The target is a YhgA-like transposase from Coprococcus, or possibly one domain of that protein.

Target sequence: MIYHEKRVRFPKPKYIVFYNGTKNQPDSMELRLSDCFENTDNDAPCLECTATMLNINYGHNQELMKHCRRLKEYSIFVQCVREYIQSEPSVEDALEKAIDTCIHQDVLADFLKKHRAEVTNMILTTYDKDLYEKTLKEDAREEGRAEGLMEGRAEIRAELNEFKLLNKYLLKAKRYSDLERATEDIEYQKKLLKEFGIE

Its site has two adjoining parts: a largely hydrophobic surface formed by several helices, and a β-strand whose backbone is available for pairing. The binder is a miniprotein of 81 residues.

Starting binder sequence: SNLFFRLFALFFVELAAENAPDGTVVDVIVDGRRFRRSASGSDAVRRAPPGSSITINLPRVDDDDGDDVFVAVIVDHPRRR

Backbone model:
Amino acid sequence: MIYHEKRVRFPKPKYIVFYNGTKNQPDSMELRLSDCFENTDNDAPCLECTATMLNINYGHNQELMKHCRRLKEYSIFVQCVREYIQSEPSVEDALEKAIDTCIHQDVLADFLKKHRAEVTNMILTTYDKDLYEKTLKEDAREEGRAEGLMEGRAEIRAELNEFKLLNKYLLKAKRYSDLERATEDIEYQKKLLKEFGIE
Amino acid sequence: SNLFFRLFALFFVELAAENAPDGTVVDVIVDGRRFRRSASGSDAVRRAPPGSSITINLPRVDDDDGDDVFVAVIVDHPRRR
């Protein structure tokens, strides 16, 4: 018997979902994979995955927030930002006013003072990236249109030069009936171009 | 929503370090970038011996339905015996 009884051990992950949105959600919720199955004949699942949803909006999970004052202050700050977004002309203005208000009221103040420059710059980085991506798409479209037009003009000019050269050779060879027929019969003209080695 | 994700991630790095057991190395991975903190709040822990650590992965959610939902995958690495 050469079976080893050692098992590979993996750290057990914990899955937390922080809800900080604007919809009406409970304080907490357990999310279970088995709850997605249609048939529940009371059979235990062979494999289960669970996640815990925690609502971190102001006014929710008050017992948790009594034990974690910084999380409570974070929820107040987010609420303040959302209120200023409703009244200010830009997200940047709203954030600056929310930061000033919360610092003056001693809400998350140490964090906001320590990270003010980084928080302030987050908006500019996100906004500039979105604007840059829009501009890049528009420039690429315009460049492609101009290139197509230039290629079309060059192709037409080359074709005209071929016809001029053919006509010159037919006139020099005094092949007047071929010249007349070539003006009316495109397939005959192509034969003549091939005959003179112009194409 | 990208603003609130980055704001939350910055806040959560500090919160996790403040609340982890003393001597724990807290690694928070935000959109592939690692932020390492000591639970004691001391920079001297940079050279802390191998031991207990907590890894927190905050993946970017690519859903723009107007609700802010932040997923945290937390792995506790206790000291091996």

All structures and binding effects described here are model predictions, and experiments might show something different.

The binder's first helix lays leucines and phenylalanines against a target surface that includes Y74, F77 and F111, with the charged R70 and K114 at its margin. The binder's fourth strand runs alongside target K14 to F18, joined to it by backbone hydrogen bonds. Each design makes a substitution in the baseline, the best binder so far, which at first is the starting sequence.

The first substitution, L7D, replaces a binder helix leucine that lies against target Y74, F77, F111 and V119. If it is engineered into the binder, the target is predicted to find it a far looser partner. No reliable bound arrangement emerges, so new contacts cannot be assigned. Aspartate would probably have to shed its water among side chains that offer no compensating charge.

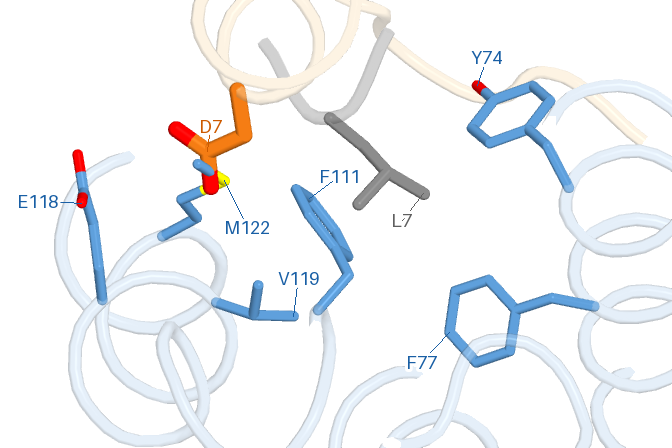
L7D laid onto the baseline pose, with the old side chain in gray, the new one in orange, and target residues including Y74, F77, F111 and V119 in blue. Each close-up shows one of several predicted models, with close polar atoms joined by dashes; the text goes by what most predictions agree on, which may be fewer bonds.

Next along the helix, binder F8 touches target F18, I56 and Y74. Applied here, F8V is predicted to be detrimental to binding. Valine only grazes Y74, and seems too short to span the space the ring fills. Its β-branched shape is also less suited to a helix.

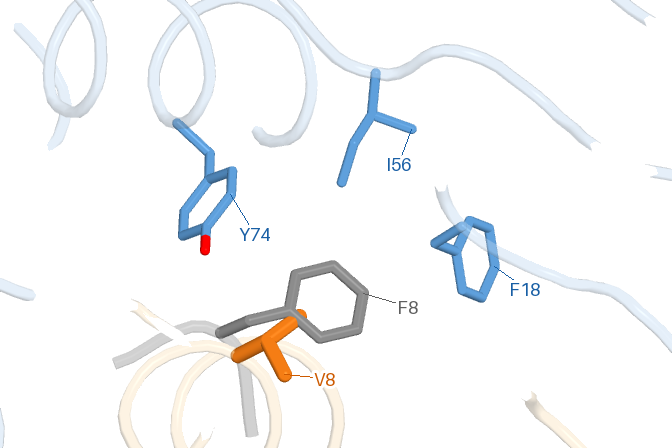
F8V beside target F18, I56 and Y74.

F8M offers the same three target residues a longer, flexible side chain. Swap it in and the modelled binder ends up weaker. Methionine reaches F18 and I56 but misses Y74, and elsewhere binder D68 no longer rests against target N20. Hydrophobic character alone apparently cannot replace a broad, flat ring.

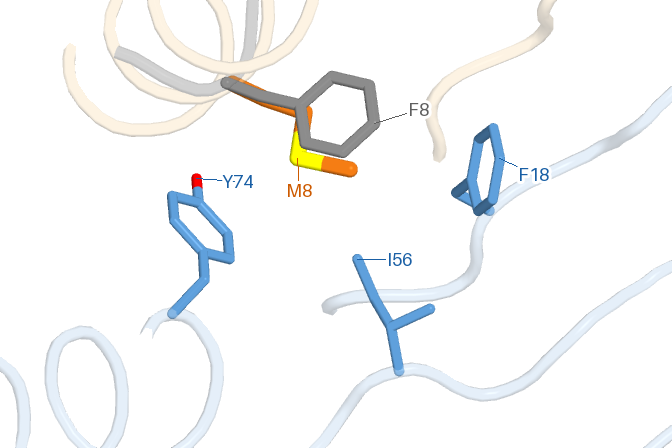
F8M beside target F18, I56 and Y74.

F4V alters the loop before the binder helix, where phenylalanine meets target V78, V81 and R82. Against the target, this variant is expected to perform worse than the baseline. Valine makes only glancing contact with target N20, Y74 and V78, which suggests that this patch needs a nonpolar group with more reach.

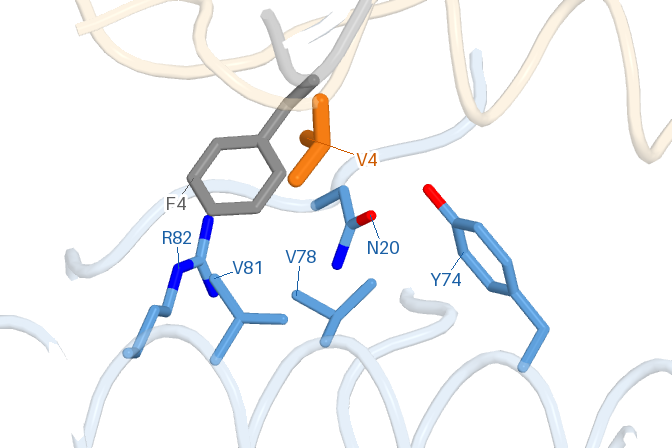
F4V among target N20, Y74, V78, V81 and R82.

F8Y adds a hydroxyl to the binder ring that sits among target F18, I56 and Y74. For this binder, the substitution is computed to hinder binding. Tyrosine keeps only the contact with F18. The pocket probably lacks the room or the hydrogen-bonding partner that a hydroxyl needs, so aromatic character alone seems insufficient too.

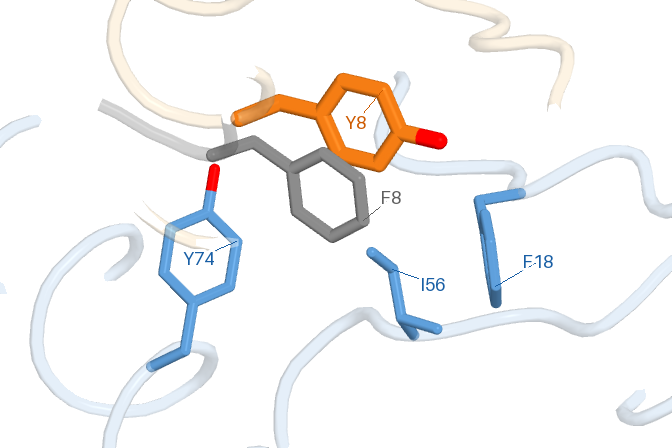
F8Y beside target F18, I56 and Y74.

In the binder's fourth strand, I74D changes a residue whose backbone is hydrogen-bonded to that of target K14. With it built in, the target is expected to find the binder a looser partner. The hydrogen bond disappears and aspartate merely brushes target Y15. Binder V75 also leaves target P11, although binder F35 gains contact with target M122. Aspartate is a poor strand former, and may thus undo a bond in which its side chain takes no part.

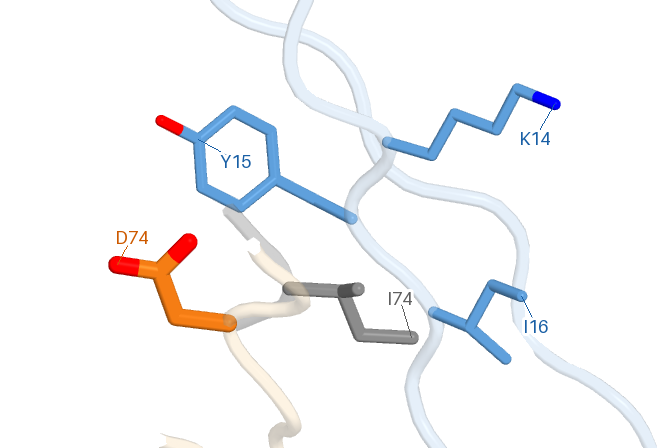
I74D alongside target K14, Y15 and I16.

On the same strand, binder A72 pairs with the backbone of target I16 and touches target F18. Applied to the baseline, A72H is predicted to harm binding. Histidine retains only a faint contact with I16, and binder D67 loses its hydrogen bonds to target Y19 and T22. New contacts, from binder F35 to target M122 and binder F70 to target V17, do not compensate. The ring is likely too bulky for a place where the chains approach closely.

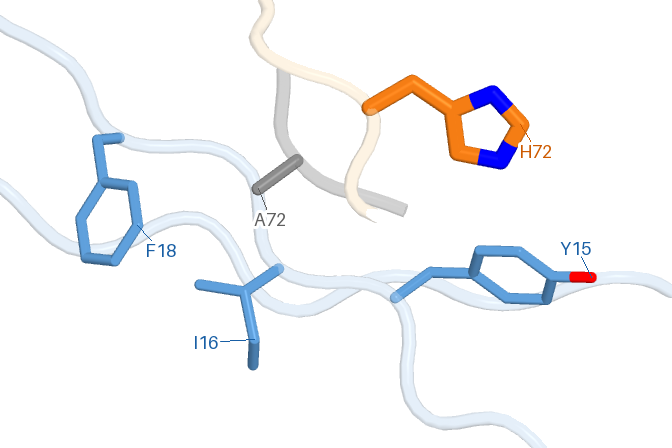
A72H alongside target Y15, I16 and F18.

F11R replaces a binder helix residue surrounded by target R70, L71, Y74, L108 and F111. Swap in the arginine and the binder ends up far weaker in the prediction. The complex has no dependable modelled geometry. A plausible cause is the cost of putting a positive charge into a mostly nonpolar pocket, next to the like charge of R70.

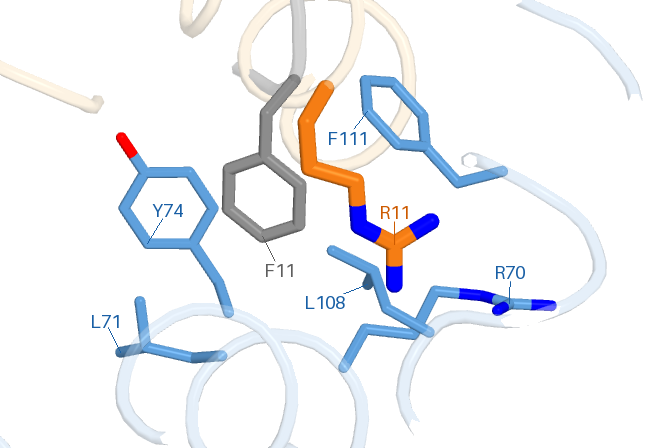
F11R laid onto the baseline pose, among target R70, L71, Y74, L108 and F111.

R6L changes an arginine near the start of the binder helix that leans on target M122. Against the target, the variant is predicted to perform better than the baseline. Leucine keeps the M122 contact, and binder I74 gains one with target I16. It probably matches methionine's nonpolar side chain better than a charged, flexible arginine does. R6L is carried forward in the new baseline.

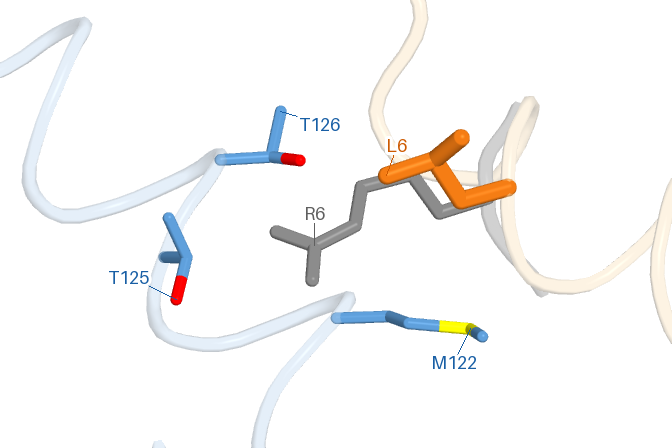
R6L near target M122, T125 and T126.

A39S lies in the binder's second strand, where alanine has no persistent contact with the target. For this binder, it hinders modelled binding. Serine makes no lasting contact either, while binder H77 gains target P11 and binder I74 loses its side-chain contact with target I16. The effect seems indirect, and these contacts do not clearly explain it.

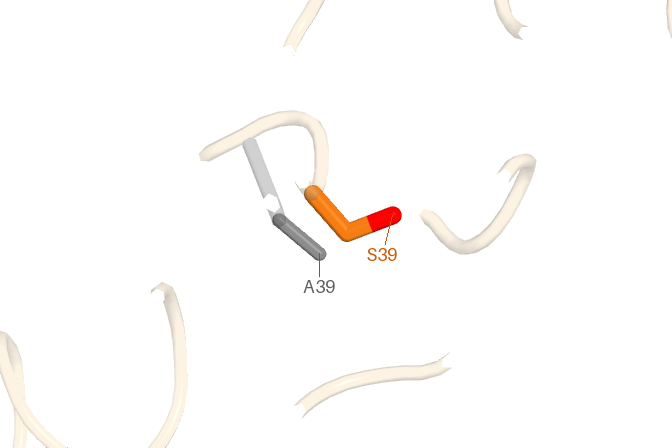
A39S, with no target residue close enough to be drawn.

F4E replaces the binder ring that, in the current baseline, touches target V78, V81, R82 and I123. If glutamate is engineered here, the target is predicted to hold the binder more loosely. A salt bridge forms with R82, but the ring's contacts go. Despite some gains around the strand, binder L3 also loses target Y127, and binder L7 loses target Y74 and F111. As with valine, the missing nonpolar bulk appears to matter, and an ion pair does not repay it.

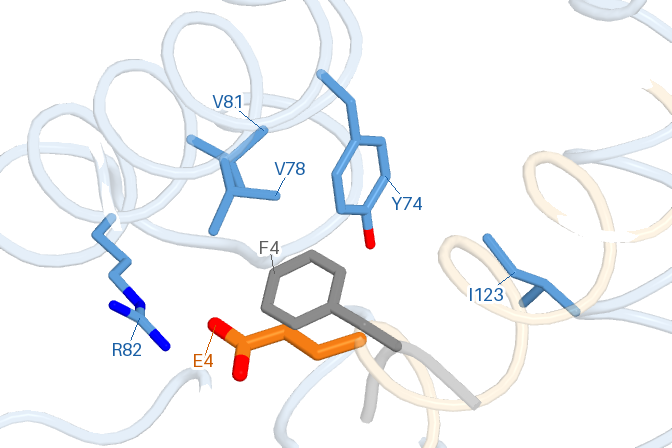
F4E among target Y74, V78, V81, R82 and I123.

F8Y is now made in the baseline carrying R6L, where binder F8 still meets target F18, I56 and Y74. In this setting it is predicted to be severely detrimental. Tyrosine again touches only F18, and the binder shifts, parting its L3, F4 and L7 from target Y127, I123 and Y74, respectively. A poor fit in one pocket seems able to unseat the neighbouring side chains.

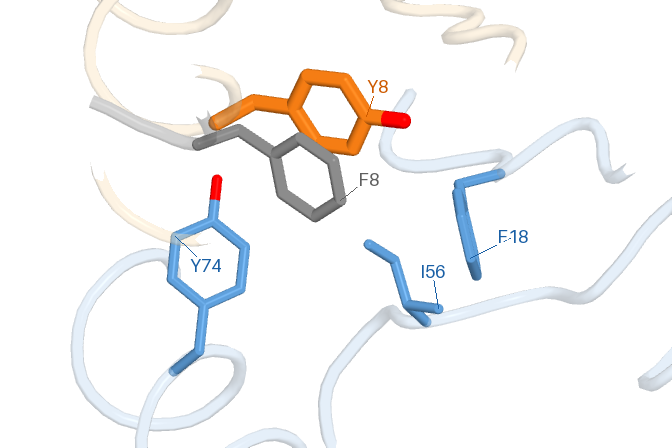
F8Y in the R6L binder, beside target F18, I56 and Y74.

V69A shortens a residue of the binder's fourth strand that rests on target Y19. Swap in alanine and the computed binding ends up weaker. The methyl group only skims target V17, F18 and Y19, and binder D68 loses its packing against target N20. Valine likely contributes both cover for the tyrosine and a preference for strand geometry.

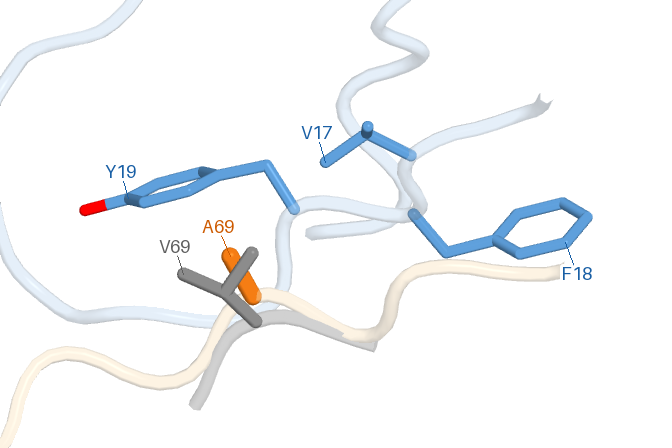
V69A alongside target V17, F18 and Y19.

At the binder's amino terminus, S1Y replaces a serine that hydrogen-bonds to target D130. This variant is expected to perform far worse against the target than the baseline. Tyrosine lacks that bond and has only marginal contact with target G21, T22 and K129. Binder E18, D65 and D67 lose packing against target R70, K23 and G21, respectively. The large ring may redirect the terminus, though the contacts only partly account for so large an effect.

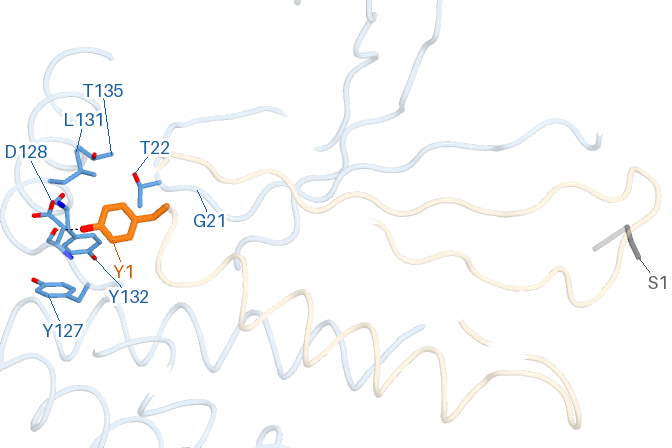
S1Y, with the baseline binder laid onto the new pose, near target residues including G21, T22, Y127 and D128.

F35Y adds a hydroxyl to a residue of the binder's second strand that has no steady contact with the target. For this binder, it is predicted to help binding. Tyrosine makes no steady contact either, and binder E18 loses its packing against target R70, so the interface does not explain the gain. An effect on the binder's own fold is possible. F35Y joins R6L in the baseline.

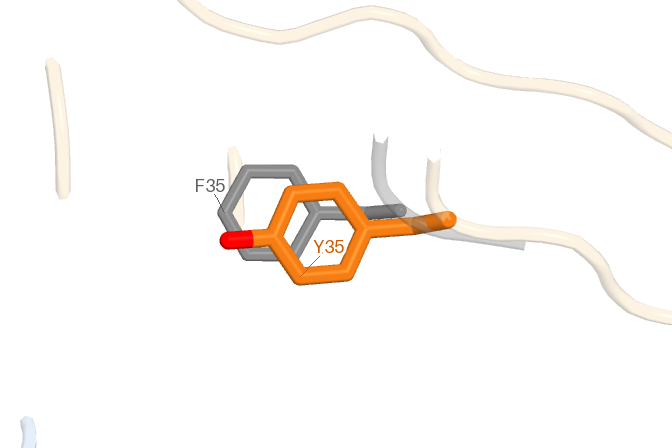
F35Y, with no target residue near enough to appear.

E14L removes a binder helix glutamate that lies against target F111, forms a salt bridge with K114 and hydrogen-bonds to H115. If leucine is engineered in, the target is expected to find the binder a much looser partner. The binder can no longer be placed with confidence. Leucine can form neither polar interaction, and these may be what fixes the helix in position at the rim of the hydrophobic surface.

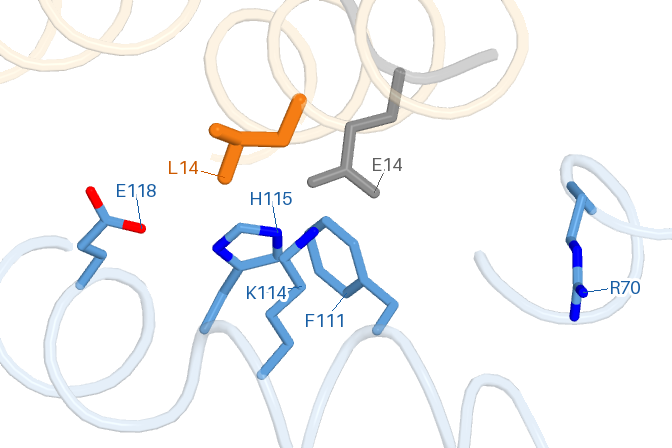
E14L near target R70, F111, K114, H115 and E118.

F11L puts a smaller nonpolar residue in place of the binder ring enclosed by target R70, L71, Y74, L108 and F111. Applied to the baseline, it is predicted to be detrimental to binding. Leucine holds R70, Y74 and F111 but misses L71 and L108, while contacts around the binder strand rearrange. It seems to suit the pocket's chemistry better than arginine does, yet leaves it underfilled.

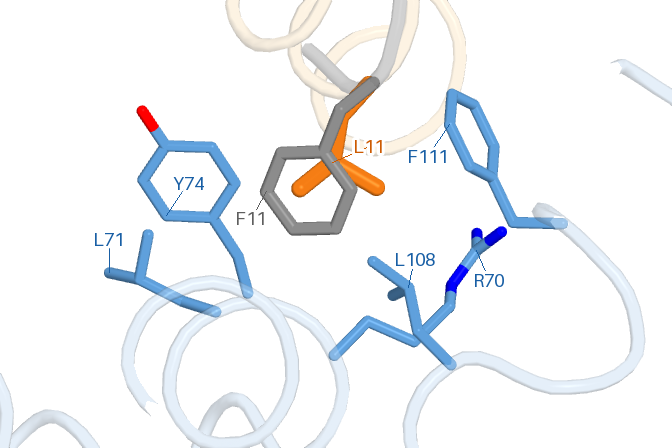
F11L among target R70, L71, Y74, L108 and F111.

P59F replaces a proline in the binder's third strand that has no lasting contact with the target. Swap in phenylalanine and the predicted binding ends up stronger. The new ring also lacks a lasting target contact, so the interface offers no explanation. Removing proline restores a backbone NH, which might make the strand more regular. P59F is kept.

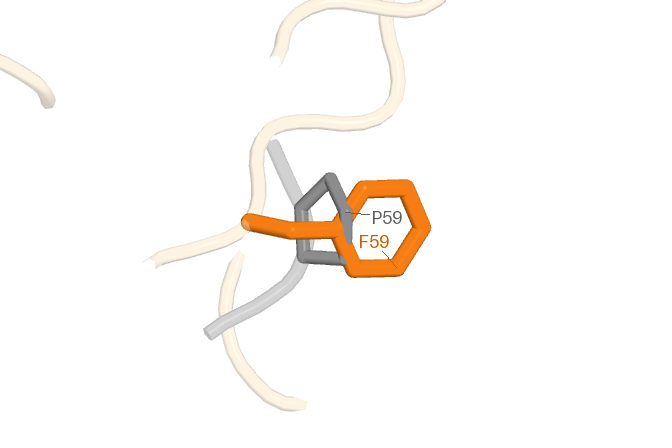
P59F, with no target residue within drawing range.

The best design overall carries R6L, F35Y and P59F. It is predicted to bind far better than the starting binder, and its interface is modelled with confidence.

Final binder sequence: SNLFFLLFALFFVELAAENAPDGTVVDVIVDGRRYRRSASGSDAVRRAPPGSSITINLFRVDDDDGDDVFVAVIVDHPRRR

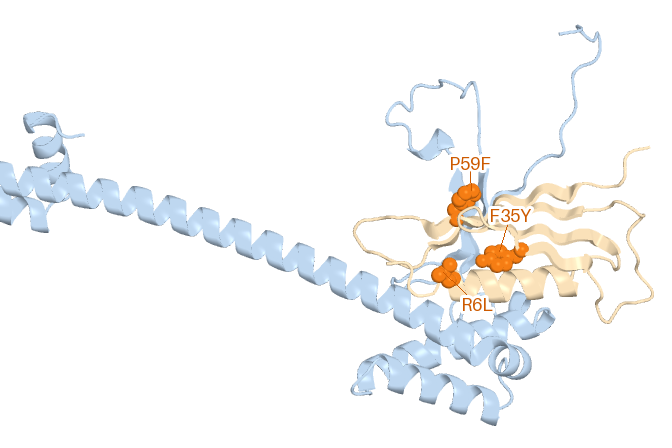
The whole final complex, with the target in pale blue, the binder in pale orange, and the side chains introduced by R6L, F35Y and P59F as orange spheres.

For this target, the predictions favor a closely fitted hydrophobic helix together with a paired strand. Phenylalanine is preferred over every alternative tried at binder positions 4, 8 and 11, which face the target patches around V78, F18 and L71, respectively. Leucine suits position 7, against target F77 and F111, and position 6, against target M122. At the margins the preference turns polar, with glutamate at binder position 14 for target K114 and H115, and serine at position 1 for target D130.

Along the strand, binder positions 70, 72 and 74 supply the backbone hydrogen bonds. The predictions favor a small side chain at 72 and β-branched ones at 69 and 74. Away from direct contact, they prefer tyrosine at 35, alanine at 39 and phenylalanine at 59, for uncertain reasons. They disfavor charges in the hydrophobic pockets, smaller replacements for the aromatic anchors, a hydroxyl on the ring at position 8, crowding of the paired strand, and loss of the polar contacts at positions 1 and 14.